# Shaping a minibinder for an NlpE domain

An arginine on one of the target's strands plays two roles at this site: it packs against a phenylalanine of the starting binder and pairs its charge with a glutamate. The target is the copper resistance protein NlpE N-terminal domain-containing protein from Alistipes putredinis, possibly a single domain of it.

Target sequence: MDPEGLGGRQVLVYEGTLPAASGDGITCVKLTIESREHSGDGTFTLERFYSEPDARRREVSVRRGRRYTLRGIPENADATVWQLVTEEGDETINLLKGGGDTLTLLDAKQRILPSVSGFELILKRKND

Starting binder, a helical design of 71 residues: HLTEKEEQVVSFKKLLKLVRKFYRLMKEGKGSKEEFQSLYDQQLEILKKFPELRFFVEFEMIRGKKFIENN

Modelled complex:
Amino acid sequence: MDPEGLGGRQVLVYEGTLPAASGDGITCVKLTIESREHSGDGTFTLERFYSEPDARRREVSVRRGRRYTLRGIPENADATVWQLVTEEGDETINLLKGGGDTLTLLDAKQRILPSVSGFELILKRKND
Amino acid sequence: HLTEKEEQVVSFKKLLKLVRKFYRLMKEGKGSKEEFQSLYDQQLEILKKFPELRFFVEFEMIRGKKFIENN
């Protein structure tokens, strides 16, 4: 039964890559969001992996917590922002929802981050 | 005088240079423990002001900390 009318459970998976800051290999990012279909709130699991050429992928970290939905950034009052707050309360990650089922990283003040030498995080939805 | 956004970009570039230098020295078997600690502390200082940049250097900082602790 769904007394709040929030819909069924859904799982969304987003993935992306970054160059490794060391200059060798890549960092892989996987974000899994669990929520009810119509809820602005949910949970997340954020996994980061390091992979060098010819090396096996190595897990760097797994963070878990709550996802919240915010409206607006300084550049666009109608923007949708997913805010991830870890269980420990020690990290907050702000992601801008974009076209094509994308998420891009915002700064701590929820402003668009400038790209520096190809270092920008874009996560794309991988669910069918 | 730089704006906060300009400081963010400059700090991002500096952070990447600090990480690359740490990693290069580590891979080449060069550098003193004091040098590694100094490079790591400078990375931490940047991340205190711009914590969002940690997302781009997470793995390197975890490895760097372990390297210092083990050497």

That arginine, target R48, meets binder helix 3, while helix 1 lies against target loops. All structures and binding effects here come from computation, and experiments might disagree. Each candidate makes one or more replacements in the best design so far, called the template.

## Helix 3 and the target's strands, with nearby helices

Problem: Binder R63, on helix 3, has no lasting contact with the target. What does reversing its charge with R63→D do?

Solution: Predicted binding is about the same, and the template stays. D63 forms a salt bridge with target R57 but sits near target E59, so attraction and repulsion may cancel.

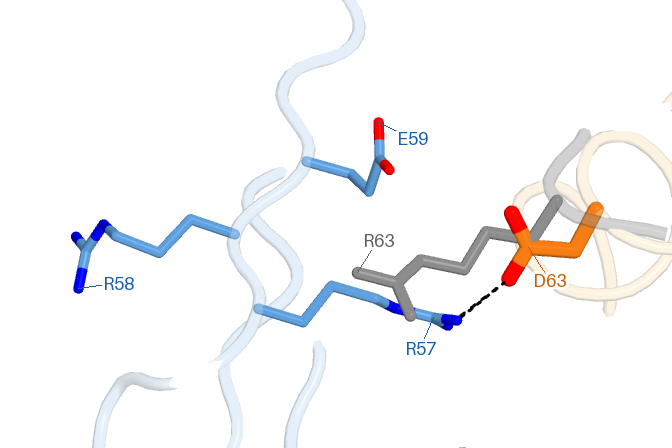
R63→D near target R57, R58 and E59, with the old side chain gray, the new one orange and target residues blue. Only one of the repeated predictions is pictured each time, with dashes for its possible hydrogen bonds; the text goes by what most predictions agree on, which may be fewer bonds.

Problem: Binder E4, on helix 1, forms salt bridges with target K109 and R111. Binder F55, on helix 3, nestles among target L18, V29, L46, R48, I93, L105 and L121. How does E4→D + F55→K fare?

Solution: This candidate is predicted to bind much more weakly. D4 keeps both bridges. K55 pairs with target E91 and hydrogen-bonds to R48 through backbone, but loses L18, V29, L46 and L121. Putting a charge in this hydrophobic pocket is the likelier cause, though neither replacement is tested alone.

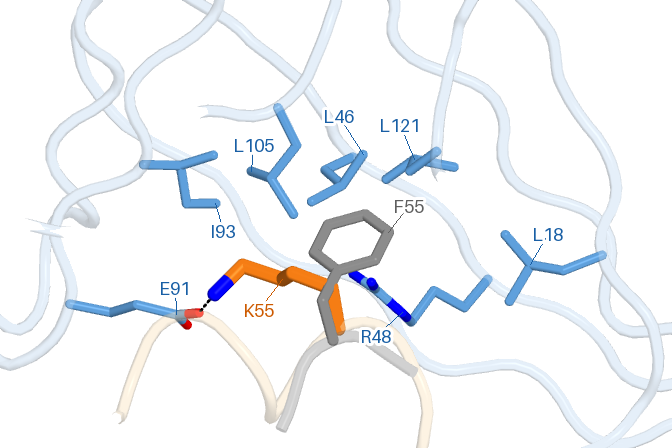
F55→K among target L18, L46, R48, E91, I93, L105 and L121.

Problem: Binder Q43, on helix 2, makes no consistent target contact. Does Q43→R matter?

Solution: Predicted binding is stronger, and R43 enters the template. It makes no consistent contact either. Elsewhere, binder R63 gains a hydrogen bond to target S22, while binder R20 and E58 each lose a polar interaction. The contacts do not explain the gain.

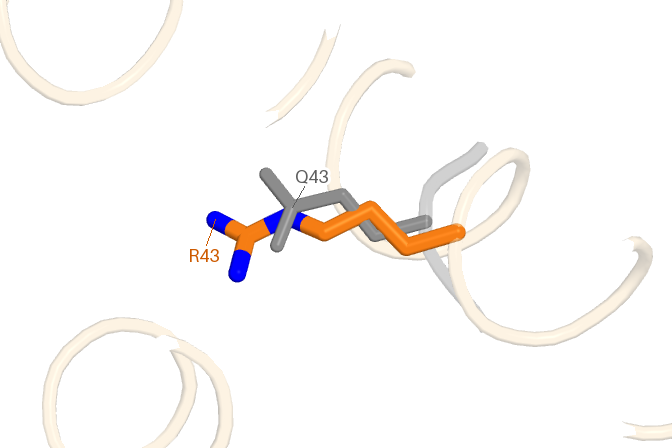
Q43→R, with no target residue close enough to draw.

Problem: Binder F59, on helix 3, rests against target T27, R48, Y50, E59, V60 and S61. What follows from F59→L?

Solution: The candidate is predicted to bind much more tightly and becomes the template. L59 trades target T27 for F49 and keeps the other partners, while binder L16 and V57 gain contact with target A21. The smaller, branched side chain may fit the strands better and let the helices settle.

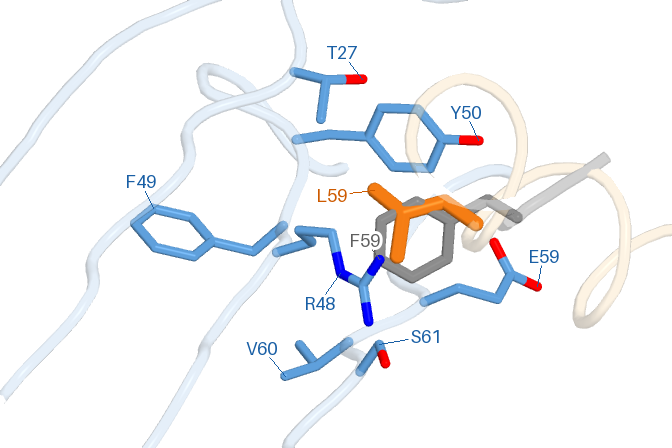
F59→L beside target T27, R48, F49, Y50, E59, V60 and S61.

Problem: Binder V19, on helix 1, touches target A21. Binder E58, on helix 3, has a salt bridge to target R48 and a hydrogen bond to S61. What does V19→A + E58→R do?

Solution: Predicted binding is much weaker. A19 still reaches target A21, but R58 loses those polar interactions and lies against target R48 and R63. Repulsion among arginines probably dominates, although the smaller A19 may contribute.

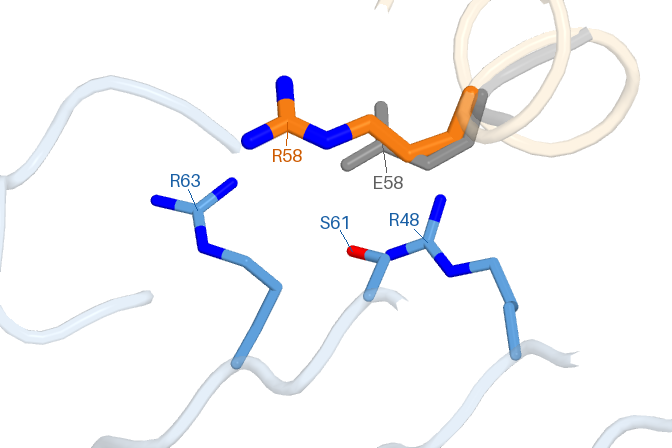
E58→R with target R48, S61 and R63.

Problem: Binder V10, on helix 1, has no regular partner on the target. What happens with V10→A?

Solution: Predicted binding is essentially unchanged, so the template keeps V10. A10 also has no partner, which may explain the tolerance, even though binder K5 loses its hydrogen bond to the backbone of target I112.

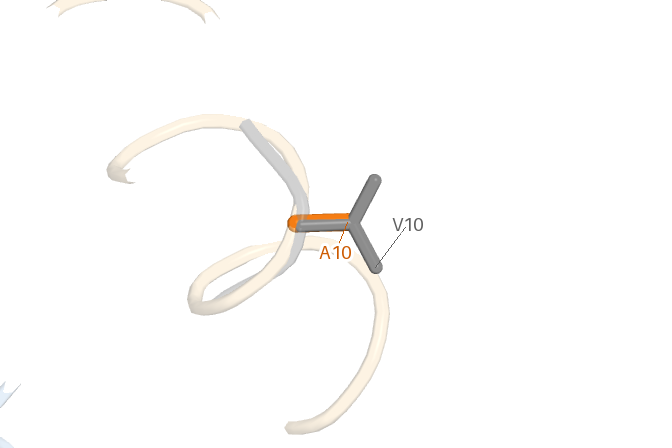
V10→A, with no target residue near enough to show.

Problem: Binder L59 lies against target R48, F49, Y50, E59, V60 and S61. How does L59→Y compare?

Solution: It is predicted to bind much more weakly. Y59 hydrogen-bonds to target R58 but retains packing only with Y50 and V60. The long aromatic side chain seems unable to sit where leucine does.

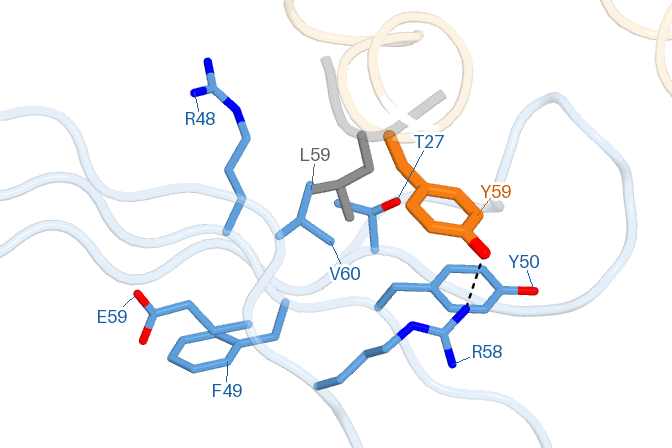
L59→Y near target R48, F49, Y50, R58, E59 and V60.

Problem: Binder Y23, on helix 1, touches target S22, and binder L59 covers the patch around target Y50. What comes of Y23→F + L59→D?

Solution: Predicted binding is weaker. F23 still touches target S22. D59 gains a salt bridge to target R58 but packs only against V60, suggesting that an ion pair cannot repay the lost nonpolar contact. The share due to F23 is unknown.

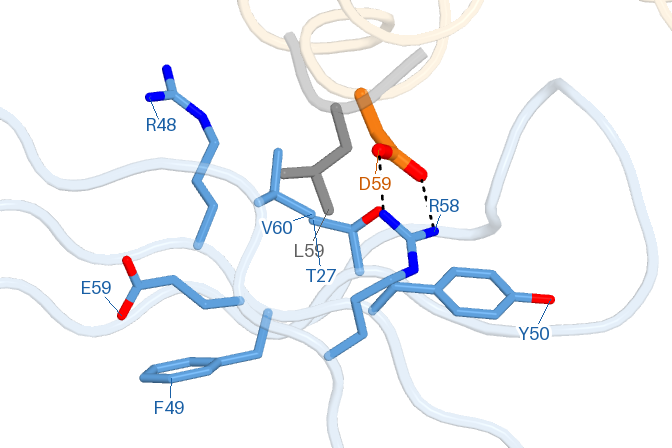
L59→D near target R48, F49, Y50, R58, E59 and V60.

## The target's loops and the rim of the site

Problem: Binder Q8, on helix 1, only grazes target D107, L113 and P114. Binder G64, on helix 3, has no lasting contact. What is the effect of Q8→N + G64→S?

Solution: The candidate is predicted to bind more tightly, so N8 and S64 join R43 and L59 in the template. N8 rests against target P114, and binder P51 and E52 gain contact with target A108 and L113, respectively. S64 has no regular partner but may stiffen the helix relative to glycine. Either replacement could be responsible.

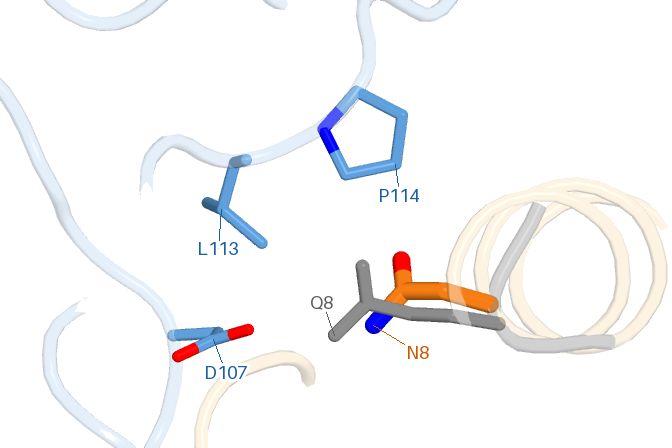
Q8→N with target D107, L113 and P114.

Problem: Binder E52, on helix 3, touches target L113 and the similarly charged D107, and hydrogen-bonds to the backbone of A108. What does E52→L change?

Solution: Predicted binding is weaker. L52 touches only target D107, and binder P51 loses target A108. The hydrogen bond and packing appear to be worth more than relief from the neighboring negative charge.

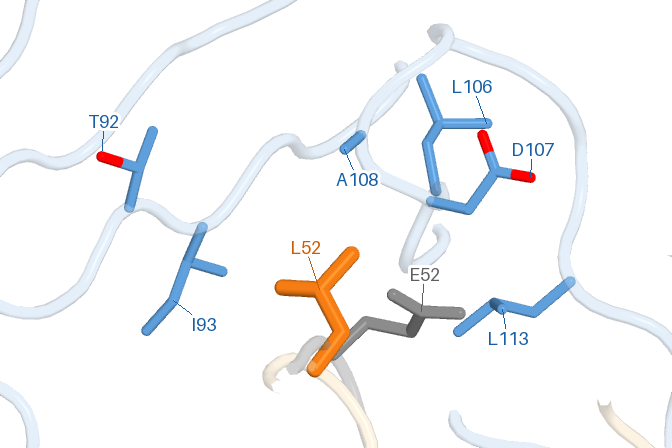
E52→L near target L106, D107, A108 and L113.

Problem: Binder F12, on helix 1, leans on target V116 and F119. Binder I62, on helix 3, contacts target E59 and S61. How does F12→L + I62→D fare?

Solution: It is predicted to bind much more weakly. L12 keeps both partners, whereas D62 merely brushes target S61. Aspartate removes nonpolar surface and may be repelled by target E59, but this candidate alone cannot separate the replacements.

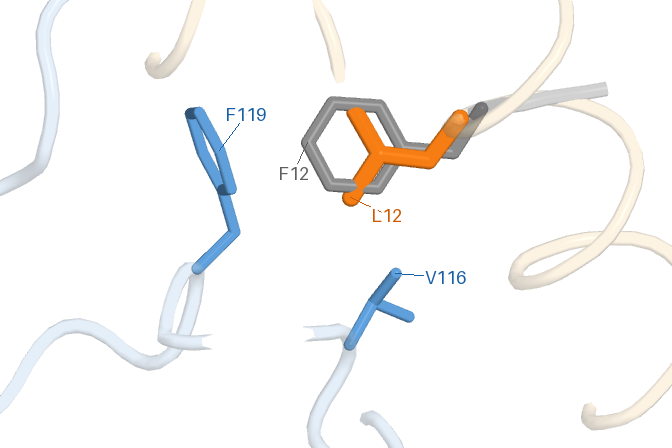
F12→L with target V116 and F119.

Problem: Binder N8 sits against target P114. What happens with N8→P?

Solution: Predicted binding is weaker. P8 has no lasting target contact, and binder P51 parts from target A108. Proline also lacks the backbone hydrogen that helices use for bonding, so it may distort helix 1.

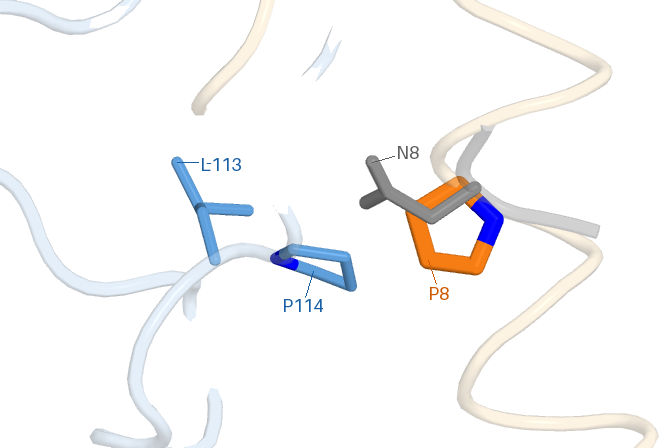
N8→P near target L113 and P114.

Problem: Binder F12 again starts against target V116 and F119, and binder I62 against target E59 and S61. What about F12→L + I62→V?

Solution: This candidate is predicted to bind more weakly. L12 retains its partners, while V62 scarcely reaches target E59. The loss is smaller than with F12→L + I62→D, suggesting that position 62 tolerates a shorter nonpolar residue better than an acid. The effect of L12 itself remains unresolved.

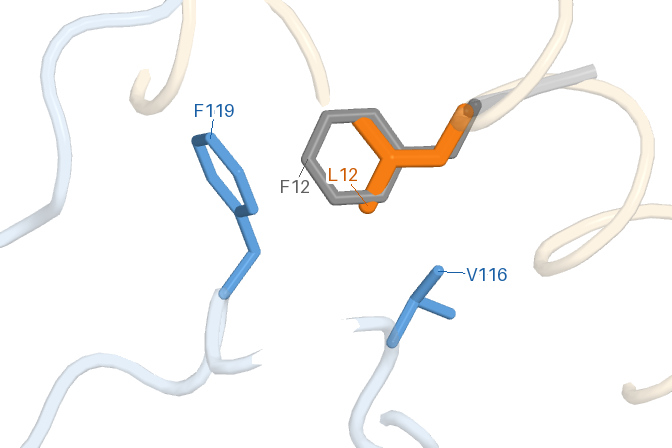
F12→L in this candidate, beside target V116 and F119.

## Helix 3 from loop to strands

Problem: Binder E52 contacts target D107, A108 and L113, while binder L59 spans target R48 to Y50 and E59 to S61. What does E52→L + L59→F do?

Solution: Predicted binding is much weaker. L52 packs against target L105, D107 and L113 but cannot make the hydrogen bond to A108, and binder F59 misses target F49. Both probably contribute, since the earlier single replacements favor E52 and L59.

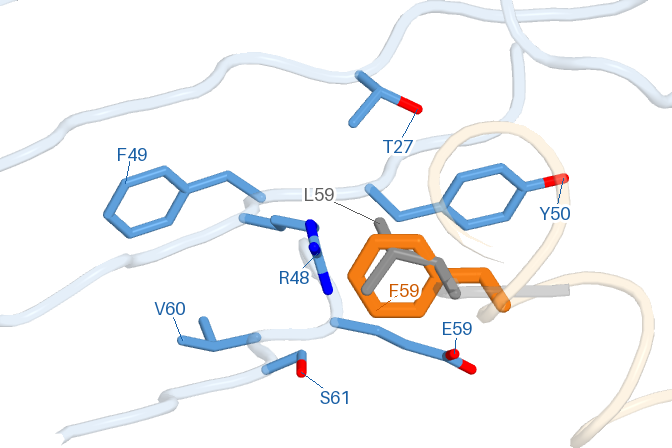
L59→F among target T27, R48, F49, Y50, E59, V60 and S61.

Problem: Binder E52 hydrogen-bonds to target A108, and binder I62 touches target E59 and S61. How does E52→L + I62→T compare?

Solution: It is predicted to bind more weakly. L52 touches target D107 and A108 without the hydrogen bond, and binder T62 only skims target E59. The outcome resembles that of E52→L alone, so any added cost of threonine is unclear.

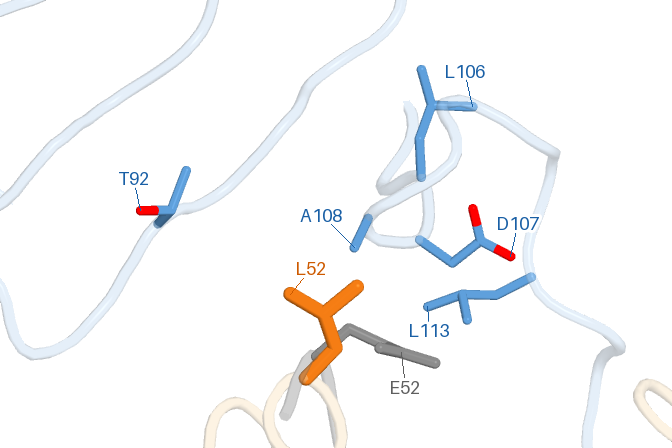
E52→L near target T92, L106, D107, A108 and L113.

Problem: Binder Y23 rests on target S22, and binder L59 on the patch around target F49 and Y50. What follows from Y23→H + L59→Q?

Solution: Predicted binding is much weaker. H23 keeps target S22 and adds a hydrogen bond to D24. Binder Q59 hydrogen-bonds to target E59 but packs only against that residue and Y50. Lost packing probably outweighs the new bonds, though histidine's part is not isolated.

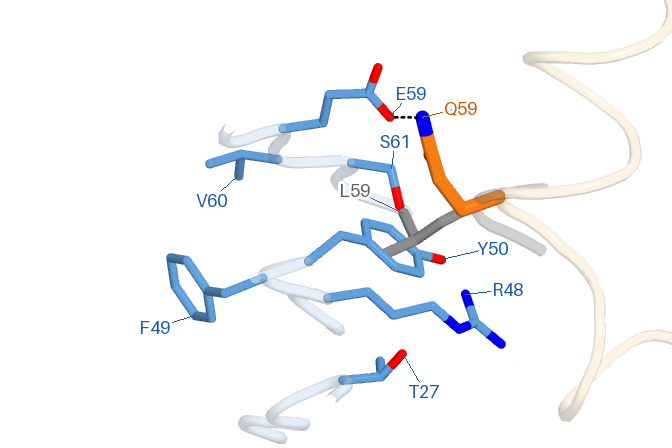
L59→Q beside target R48, F49, Y50, E59, V60 and S61.

Problem: Binder L59 contacts target R48 to Y50 and E59 to S61. What does L59→N, with its similar branching, do?

Solution: The candidate is predicted to bind much more weakly. N59 keeps only target R48 and Y50, and binder E58 loses its salt bridge to target R48. The patch appears to need leucine's nonpolar surface as well as its shape.

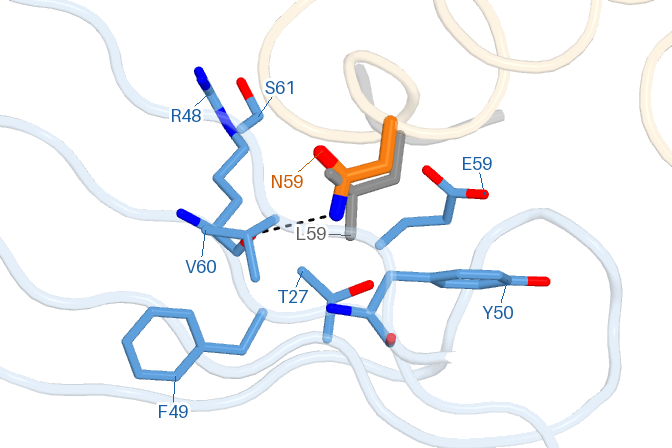
L59→N beside target R48, F49, Y50, E59, V60 and S61.

## The whole interface

The best design carries Q8→N + Q43→R + F59→L + G64→S. It is predicted to bind much more tightly than the starting binder, and its interface is modelled with confidence.

Final sequence: HLTEKEENVVSFKKLLKLVRKFYRLMKEGKGSKEEFQSLYDQRLEILKKFPELRFFVELEMIRSKKFIENN

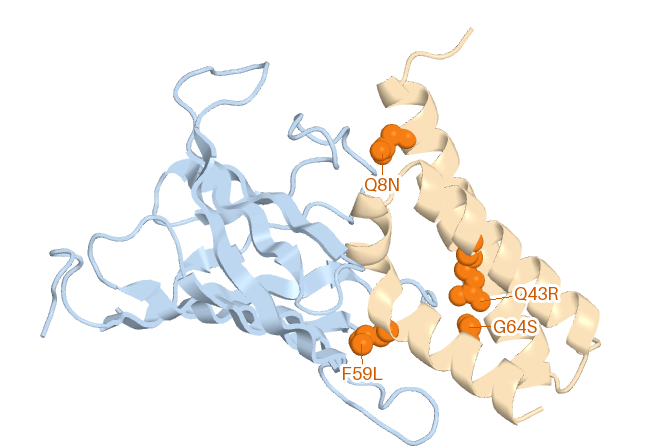
The final complex, with the target pale blue, the binder pale orange and side chains that differ from the start as orange spheres.

The predictions favor a hydrophobic center on binder helix 3. F55 fills the pocket lined by target L18, L46, I93 and L105, with binder F56, never varied, alongside. The clearest preference is at binder position 59, where leucine outperforms the aromatic residues tried and every candidate with a polar or charged residue there. Isoleucine appears to suit position 62, although that evidence, like the evidence for F55, comes from paired replacements.

Around this center, the predictions favor binder E52 bonding to the backbone of target A108 and, probably, an acid at position 58 facing target R48 and R63. On helix 1, the preferred design sets N8 against target P114 and binder F12 against target V116 and F119. Binder R43 and S64 are carried along without lasting target contacts. The choices to avoid are a positive charge at binder position 55 or 58, an acid at 62, proline at 8, and new polar bonds bought at the expense of central packing.